# Nanobody variants against a putative Bacillales transcriptional regulator

A helical glutamate, touched by all three binding loops of a nanobody (VHH), marks the site examined here on a putative transcriptional regulator from Bacillales. All structures and binding outcomes below come from a predictive model, and none is measured.

Target sequence, possibly a single domain of the protein: MNKFTIDDLSKKLNISKSKLRYYEKIKLIEKIERDETNNRVYSEKDFELINLIVCMRNLGISIKEIKKYIEDSLISDYSLKQILQEHKKALEIKITEYKKYIQNIDNKIGNL

Starting nanobody: QWQLVESGGGLVQAGGSLRLSCTASGFTLSIFTNGWYRQTAGNEREWVAFIFLIGDLIYADSVKGRFTISRDNAKNTVYLQMNSLKPEDTAVYYCAAFQIRFSVSSSDNSYYWGQGTPVTVSS

Folding the sequences together gives this model.
């Protein structure tokens, strides 16, 4: 099957090579093969997993949460929909909380 | 008996268009990554386009802007719309379905392949 370099992934996924190396260092990405000159070699399945990670990170899902989803081996079309729906609800709750904080701050300022 | 069956290949003049279809039977395409590959004589099979599980569409540089991958879940069918065809696009085109990597095991062999459909682009 096709083999991809770190440069291929960096360009296709719009992510820095240093961030890809970091994800491997913290074991968010594991078991990446090496060629005879010790260069990283990614499979098509690695490519998709990394794309998923980059997408989730760009949506504000934490590294800890992503690591748990991967470890549970629950990635499917249905589970991705559930993960995204739950994250959206969590963000909506945070928006409400932050609006309350801003109101409280405005009140404090107004009493000074 | 899980199968992928490609159709829509043929002979077309440069600058023309073809639409390839790949229909799955025995399994649901949408729970897999779907892709198109192509192979010329004497060369390795190369990827052309993917639909990743999260819905992202990824294209090889050689086809970006000319080819479009899509899926109709109701028909359990993935398509490759090929526009502005060049003689260099001449190949046997293969449909594939595979799973994202979950396991550390080397026995993760969930690739399903079609038999291929030949495309010839004449100059």
């Amino acid at each position: 099957m096709n083999k991809f370099t770190i440069d291929d992934l960096s360009k296709k996924l719009n992510i820095s090579k240093s961030k890809l190396r970091y994800y491997e260092k913290i074991k968010l990405i594991e078991k990446i093969e090496r060629d005879e000159t010790n260069n990283r070699v990614y499979s098509e399945k690695d490519f998709e997993l990394i794309n998923l990670i980059v997408c989730m990170r760009n949506l504000g899902i934490s590294i800890k949460e992503i690591k748990k989803y991967i470890e549970d081996s629950l990635i499917s079309d249905y589970s991705l929909k559930q993960i995204l729906q739950e994250h959206k609800k969590a963000l909506e709750i945070k928006i409400t909380e932050y609006k309350k904080y801003i109101q409280n701050i405005d009140n404090k300022i107004g009493n000074l | 008996q899980w199968q992928l069956v490609e159709s829509g290949g043929g002979l077309v003049q440069a600058g023309g268009s073809l639409r390839l279809s790949c229909t799955a039977s025995g399994f649901t395409l949408s729970i897999f990554t779907n892709g198109w590959y192509r192979q010329t004589a004497g060369n390795e099979r190369e990827w052309v386009a993917f639909i990743f599980l999260i819905g992202d569409l990824i294209y090889a540089d050689s086809v970006k802007g000319r080819f479009t991958i899509s899926r109709d879940n109701a028909k359990n069918t993935v398509y490759l719309q090929m526009n502005s065809l060049k003689p260099e696009d001449t190949a046997v085109y293969y449909c594939a379905a595979f799973q994202i990597r979950f396991s550390v095991s080397s026995s993760d062999n969930s690739y399903y392949w079609g038999q291929g459909t030949p495309v010839t682009v004449s100059s």

Numbering is sequential along each chain and follows no antibody scheme. The glutamate, target E48, forms hydrogen bonds with binder T33 in CDR1 and the backbone of L53 in CDR2, and lies against I100 in CDR3. CDR2 also covers target F47, N51 and L52, CDR3 reaches across target K45 to the loop around I75, and the framework meets the target's N-terminal residues, K12 and E44. Each trial mutates the binder and compares the result with the parent, the best design so far.

## CDR3 and CDR1 at the margins

In trial 1, N109D has a negative predicted effect. N109 in CDR3 only grazes target K45, and the model cannot place the aspartate variant reliably. An acid near a lysine might seem favorable, but there is no dependable structure to explain the result. The starting design remains the parent.

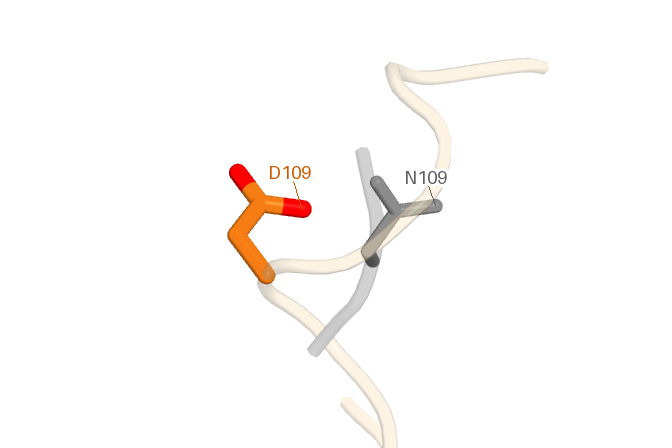
Close-up of N109D, with the old side chain in gray and the new one in orange; target residues, blue in these views, are too distant to appear here. The close-ups each come from a single predicted structure, whose polar contacts are dashed; a bond that most other predictions lack is treated as absent in the text.

Trial 2, I31Q, makes the nanobody far less likely to bind, by the model. I31 in CDR1 has no consistent contact with the target, and the variant's binding position is uncertain. The polar glutamine may affect the loop indirectly, but the contacts do not account for so large a loss. I31 stays.

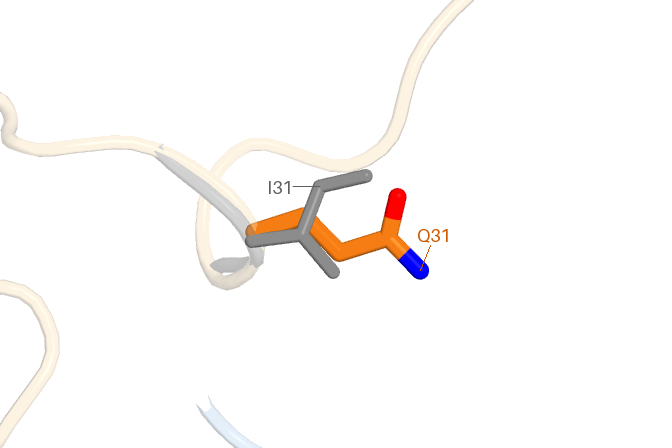
I31Q, with the variant overlaid on the parent's pose and no target residue near enough to draw.

## CDR3 between the target's helix and loop

With F102R in trial 3, predicted affinity is essentially unchanged. The phenylalanine rests against target S73 and I75, whereas the arginine leans on target I70. Binder Y37 also loses contact with target M1, and binder R101 with target K45. Arginine's long aliphatic stem may replace some of the ring's packing, but it brings no advantage and is not kept.

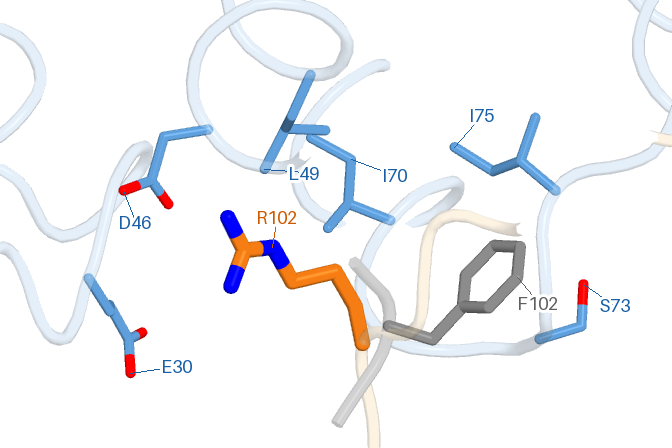
F102R among target E30, D46, L49, I70, S73 and I75.

Trial 4 introduces F102N, and predicted affinity rises. Where the phenylalanine simply lies against target S73 and I75, the asparagine forms a hydrogen bond to the S73 backbone and touches L74 and I75. Binder L53 also gains contact with target I75 and L80. Loops often leave backbone groups free to pair with a short amide, which plausibly explains the gain. This variant becomes the parent.

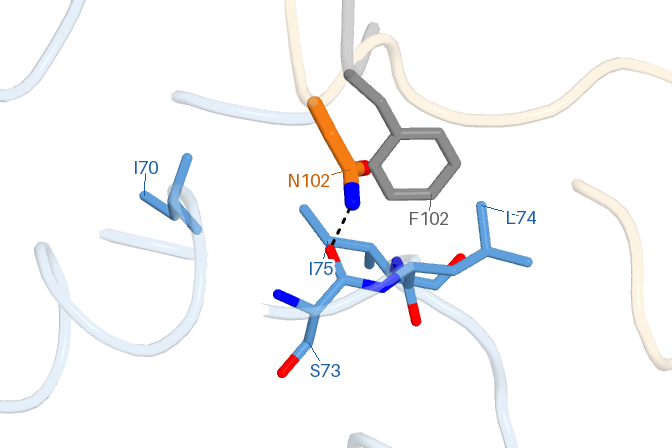
F102N beside target I70, S73, L74 and I75.

For F98A, in trial 5, the predicted effect is strongly negative. F98 covers target E44 and K45, and the alanine variant has no trustworthy docked arrangement. These charged residues have hydrocarbon stems that an aromatic ring can shelter, and a methyl group is probably too small to do the same. The parent keeps F98.

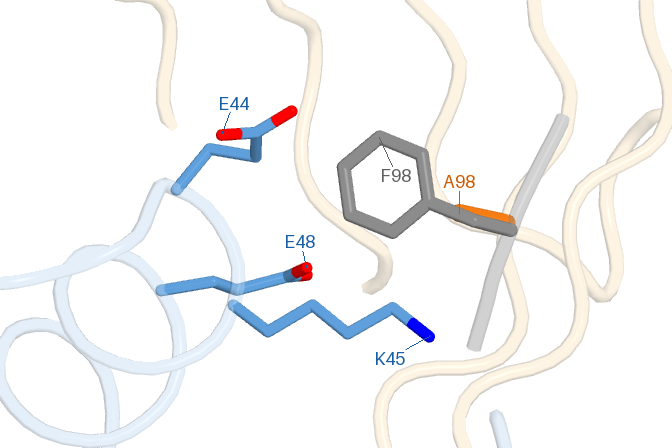
F98A, superimposed on the parent's pose, with target E44, K45 and E48.

Q99R, in trial 6, is more likely to bind, by the model. Glutamine and arginine alike make only marginal contact with target K45, and the differences lie elsewhere. Binder I54 trades target C55 for L80 and binder V104 reaches target S73, while binder L53 and F98 lose target I75 and E44, respectively. A small adjustment of the loops may contribute, though no direct contact explains the gain. Q99R joins F102N in the parent.

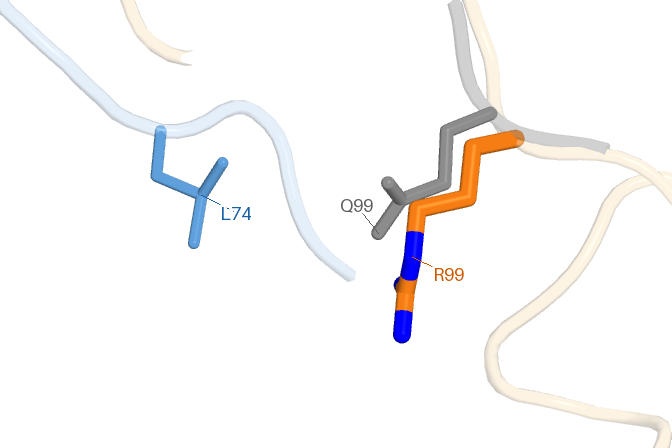
Q99R shown with target L74.

In trial 7, I100K causes predicted affinity to fall sharply. The isoleucine nestles among target E48, L52 and I75, while the lysine merely brushes E48. Binder L53 loses target S76 and L80, and binder R101 loses its hydrogen bond to the target E30 backbone. Added packing by binder F50, I54 and F98 does not compensate. Despite the nearby glutamate, this spot appears to suit a compact hydrophobic side chain, and I100 is retained.

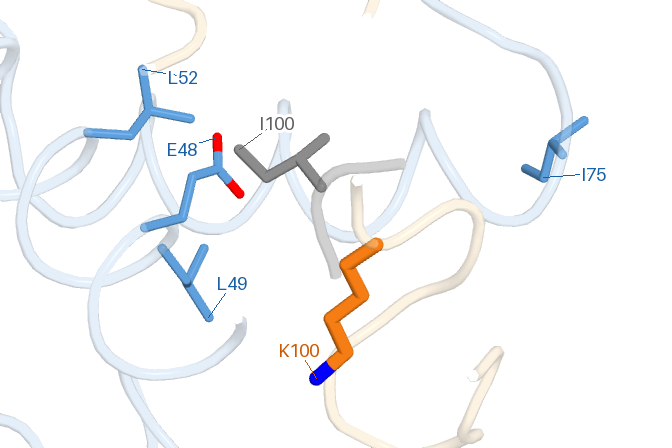
I100K surrounded by target E48, L49, L52 and I75.

Trial 8 applies N109D to the F102N+Q99R parent, and the predicted effect is neutral. Either side chain only skims target K45, and no salt bridge forms. The penalty of trial 1 does not recur, suggesting that it depends on the surrounding sequence. The parent is unchanged.

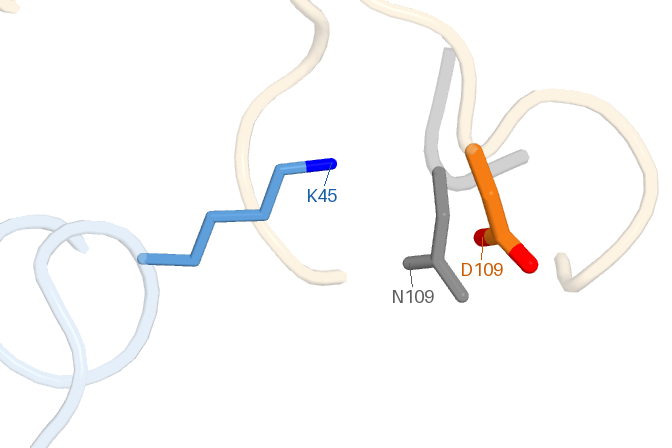
N109D near target K45.

With N102R in trial 9, the nanobody is much less likely to bind, by the model. In this parent, N102 touches target L74 and I75 and hydrogen bonds to the I75 backbone. Arginine gives these up for a glancing contact with target S76, and binder V104 comes away from target D72 and S73. Arginine matches phenylalanine in trial 3, but here it replaces a residue that seems better fitted to the loop. N102 stays.

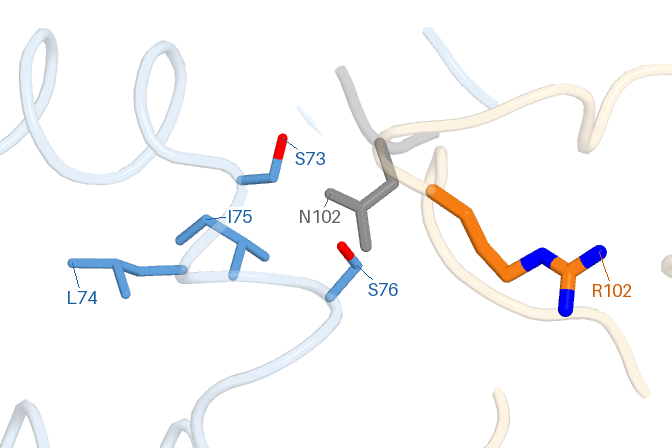
N102R alongside target S73, L74, I75 and S76.

## CDR2 across the target helices

Trial 10, I58Y, has a positive predicted effect. The isoleucine contacts only target F47. Tyrosine keeps that contact, extends to target K12, L13 and N51, and forms a hydrogen bond with N51. Binder F50 and L53 gain target F47 and I75, respectively, and the binder R99 backbone bonds to target K45, although binder N102 releases target L74 and I75. A broad ring with a polar tip appears well matched to this mixed surface, and I58Y is carried forward.

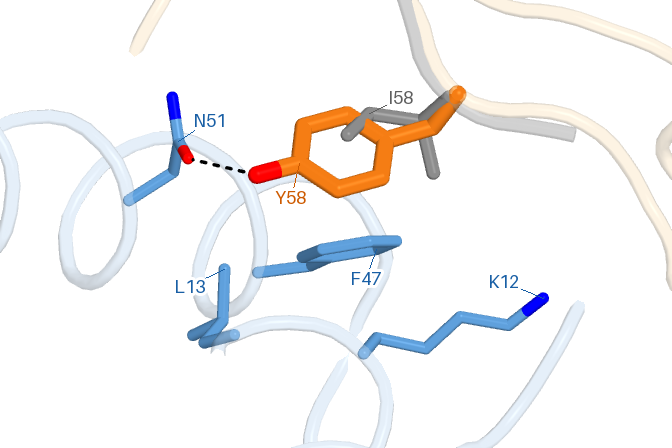
I58Y with target K12, L13, F47 and N51.

## The middle and flank of CDR3

N102P, in trial 11, lowers predicted affinity. The asparagine, now bonded to the target S73 backbone, gives way to a proline that sits against target I70. Binder L53 and I100 lose target I75 and L52, respectively, and the bond from binder R99 to target K45 disappears. Proline cannot donate a hydrogen bond and restricts the backbone, and either property could contribute. The mutation is dropped.

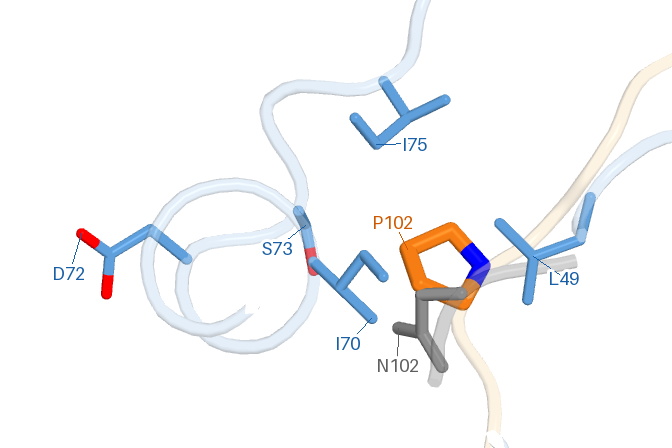
N102P with target L49, I70, D72, S73 and I75.

After S110R in trial 12, the nanobody is about as likely to bind as its parent, by the model. Serine and arginine both scarcely reach target K45, and the only added contact is between binder D56 and target N51. The position seems too peripheral for the extra charge to matter, and S110 remains.

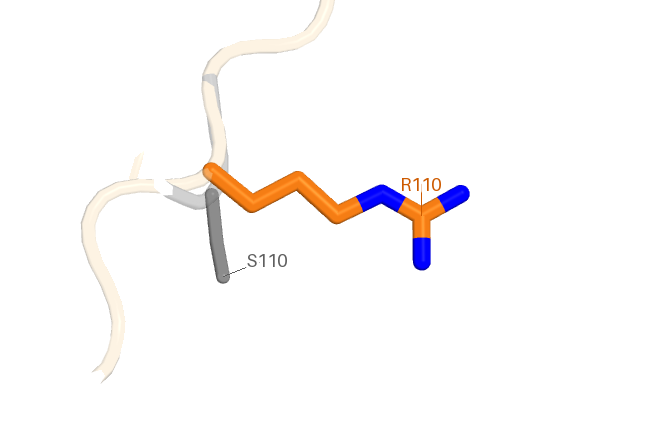
S110R, with no target residue within drawing distance.

Trial 13 makes the mutation I100Y, and predicted affinity falls steeply. Isoleucine fits against target E48, L49, L52 and I75. Tyrosine retains the packing against L49 alone, and its backbone forms a hydrogen bond to E48. The backbone bonds from binder L53 to target E48 and from binder R99 to target K45 are lost, and a new salt bridge from R99 to target D77 does not rescue the variant. Together with I100K, this suggests that both shape and nonpolar character matter here. The parent keeps isoleucine.

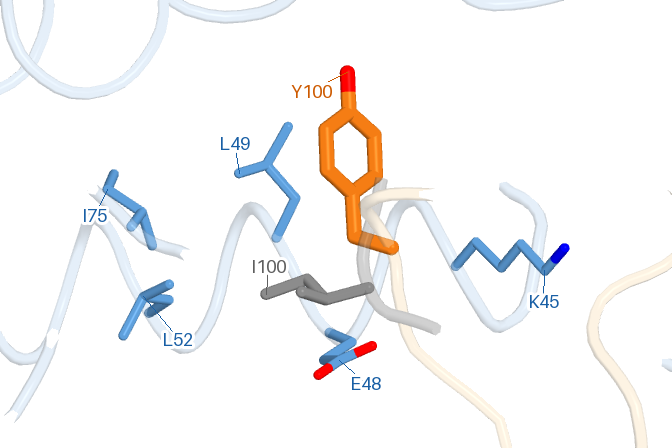
I100Y amid target K45, E48, L49, L52 and I75.

## Aromatic residues over the central helix

The predicted effect of F52W, in trial 14, is negative. Both rings lie against target F47, E48 and N51, but with tryptophan the neighboring binder F50 loses target F47, while binder Y111 gains packing against target E44. The larger ring may crowd its CDR2 neighbors, although such similar contacts give little evidence. F52 is retained.

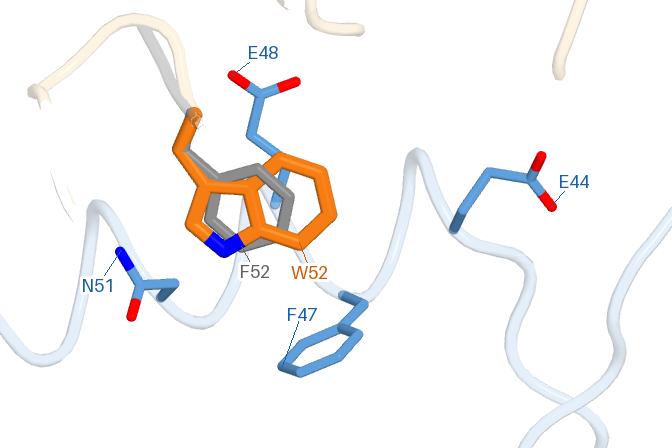
F52W facing target E44, F47, E48 and N51.

In trial 15, F98A is made in the current parent, and predicted affinity falls. The ring rests on target K45, which alanine hardly reaches. Binder I100 loses target L49, and binder R101 loses target I29 and L49, so F98 may also help position the residues that follow it. The penalty is milder than in trial 5 but points the same way, and F98 stays.

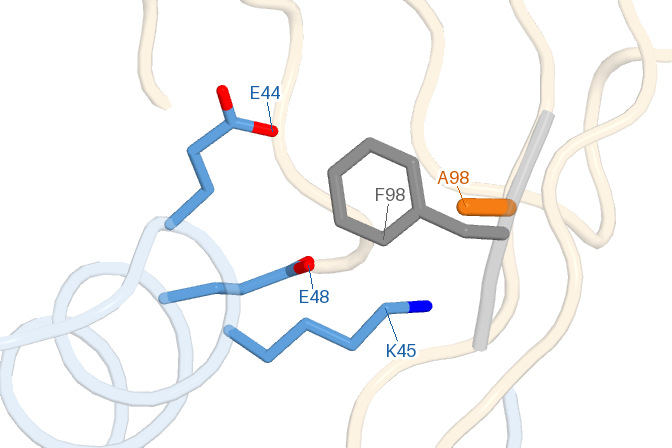
F98A next to target E44, K45 and E48.

Trial 16, F52H, leaves the nanobody far less likely to bind, by the model. Phenylalanine spans target F47, E48 and N51, whereas the histidine variant cannot be positioned with any certainty. Histidine is smaller and more polar, and probably covers this surface poorly. Read alongside F52W, the result implies that aromatic character alone is insufficient. The parent is unchanged.

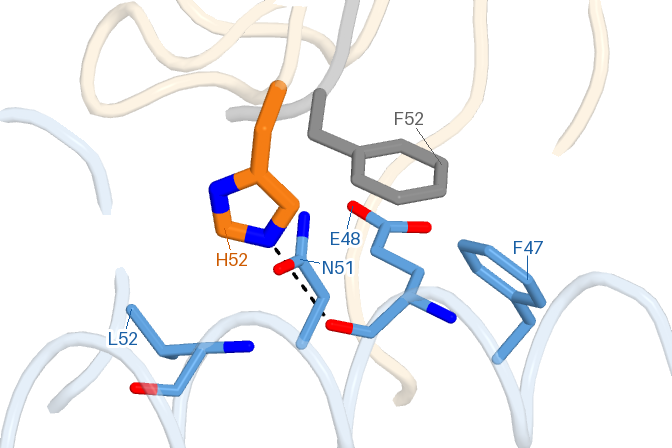
F52H with target F47, E48, N51 and L52.

## The CDR1 edge

With I31E in trial 17, predicted affinity holds steady. In this parent I31 touches target D77, and glutamate keeps the contact while bringing like charges close together. Exposure to solvent may soften the repulsion. This tolerance argues against reading trial 2, made on a different parent, as a strict need for a hydrophobic residue. The mutation is not adopted.

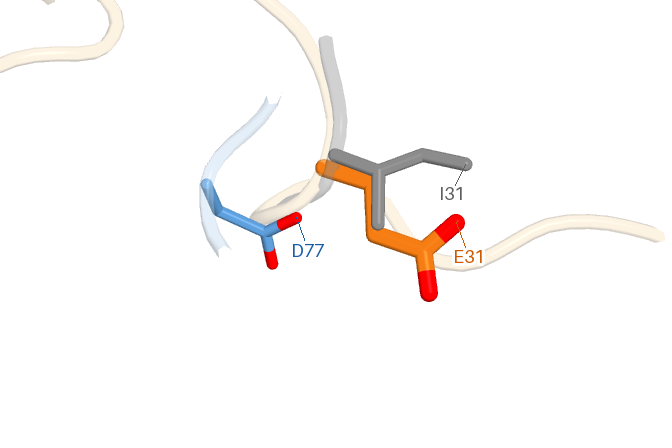
I31E beside target D77.

## The interface as a whole

The best design of the series is I58Y+Q99R+F102N. By the model, it is far more likely to bind than the starting nanobody, and its interface is predicted with confidence.

Its sequence: QWQLVESGGGLVQAGGSLRLSCTASGFTLSIFTNGWYRQTAGNEREWVAFIFLIGDLYYADSVKGRFTISRDNAKNTVYLQMNSLKPEDTAVYYCAAFRIRNSVSSSDNSYYWGQGTPVTVSS

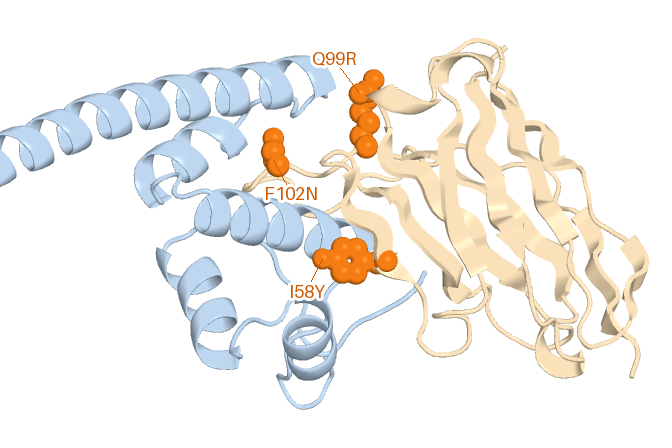
The final complex, with the target in pale blue, the binder in pale orange and the side chains of I58Y+Q99R+F102N as orange spheres.

The predictions favor a binder that covers the target helix from E44 to L52 with closely fitting side chains. Of the residues tried, isoleucine suits binder position 100, against target L49, L52 and I75. Phenylalanine suits position 52, over target F47, E48 and N51, and position 98, over target K45. Tyrosine at 58 widens the footprint toward target K12 and L13 while bonding to N51.

At binder position 102, the model prefers a short amide that can pair with the target's loop backbone. It also prefers arginine to glutamine at 99, for less clear reasons. Polar contacts from binder T33 and the L53 backbone to target E48, binder D61 to target K12, and binder R101 to target D46 appear in both the starting and best designs, though no trial tests them directly.

The predictions disfavor lysine or tyrosine at binder position 100, tryptophan or histidine at 52, alanine at 98, and arginine or proline in place of N102. The charges tried at the margins, at 31, 109 and 110, bring no predicted benefit, so a charged target residue nearby is not reason enough to add one.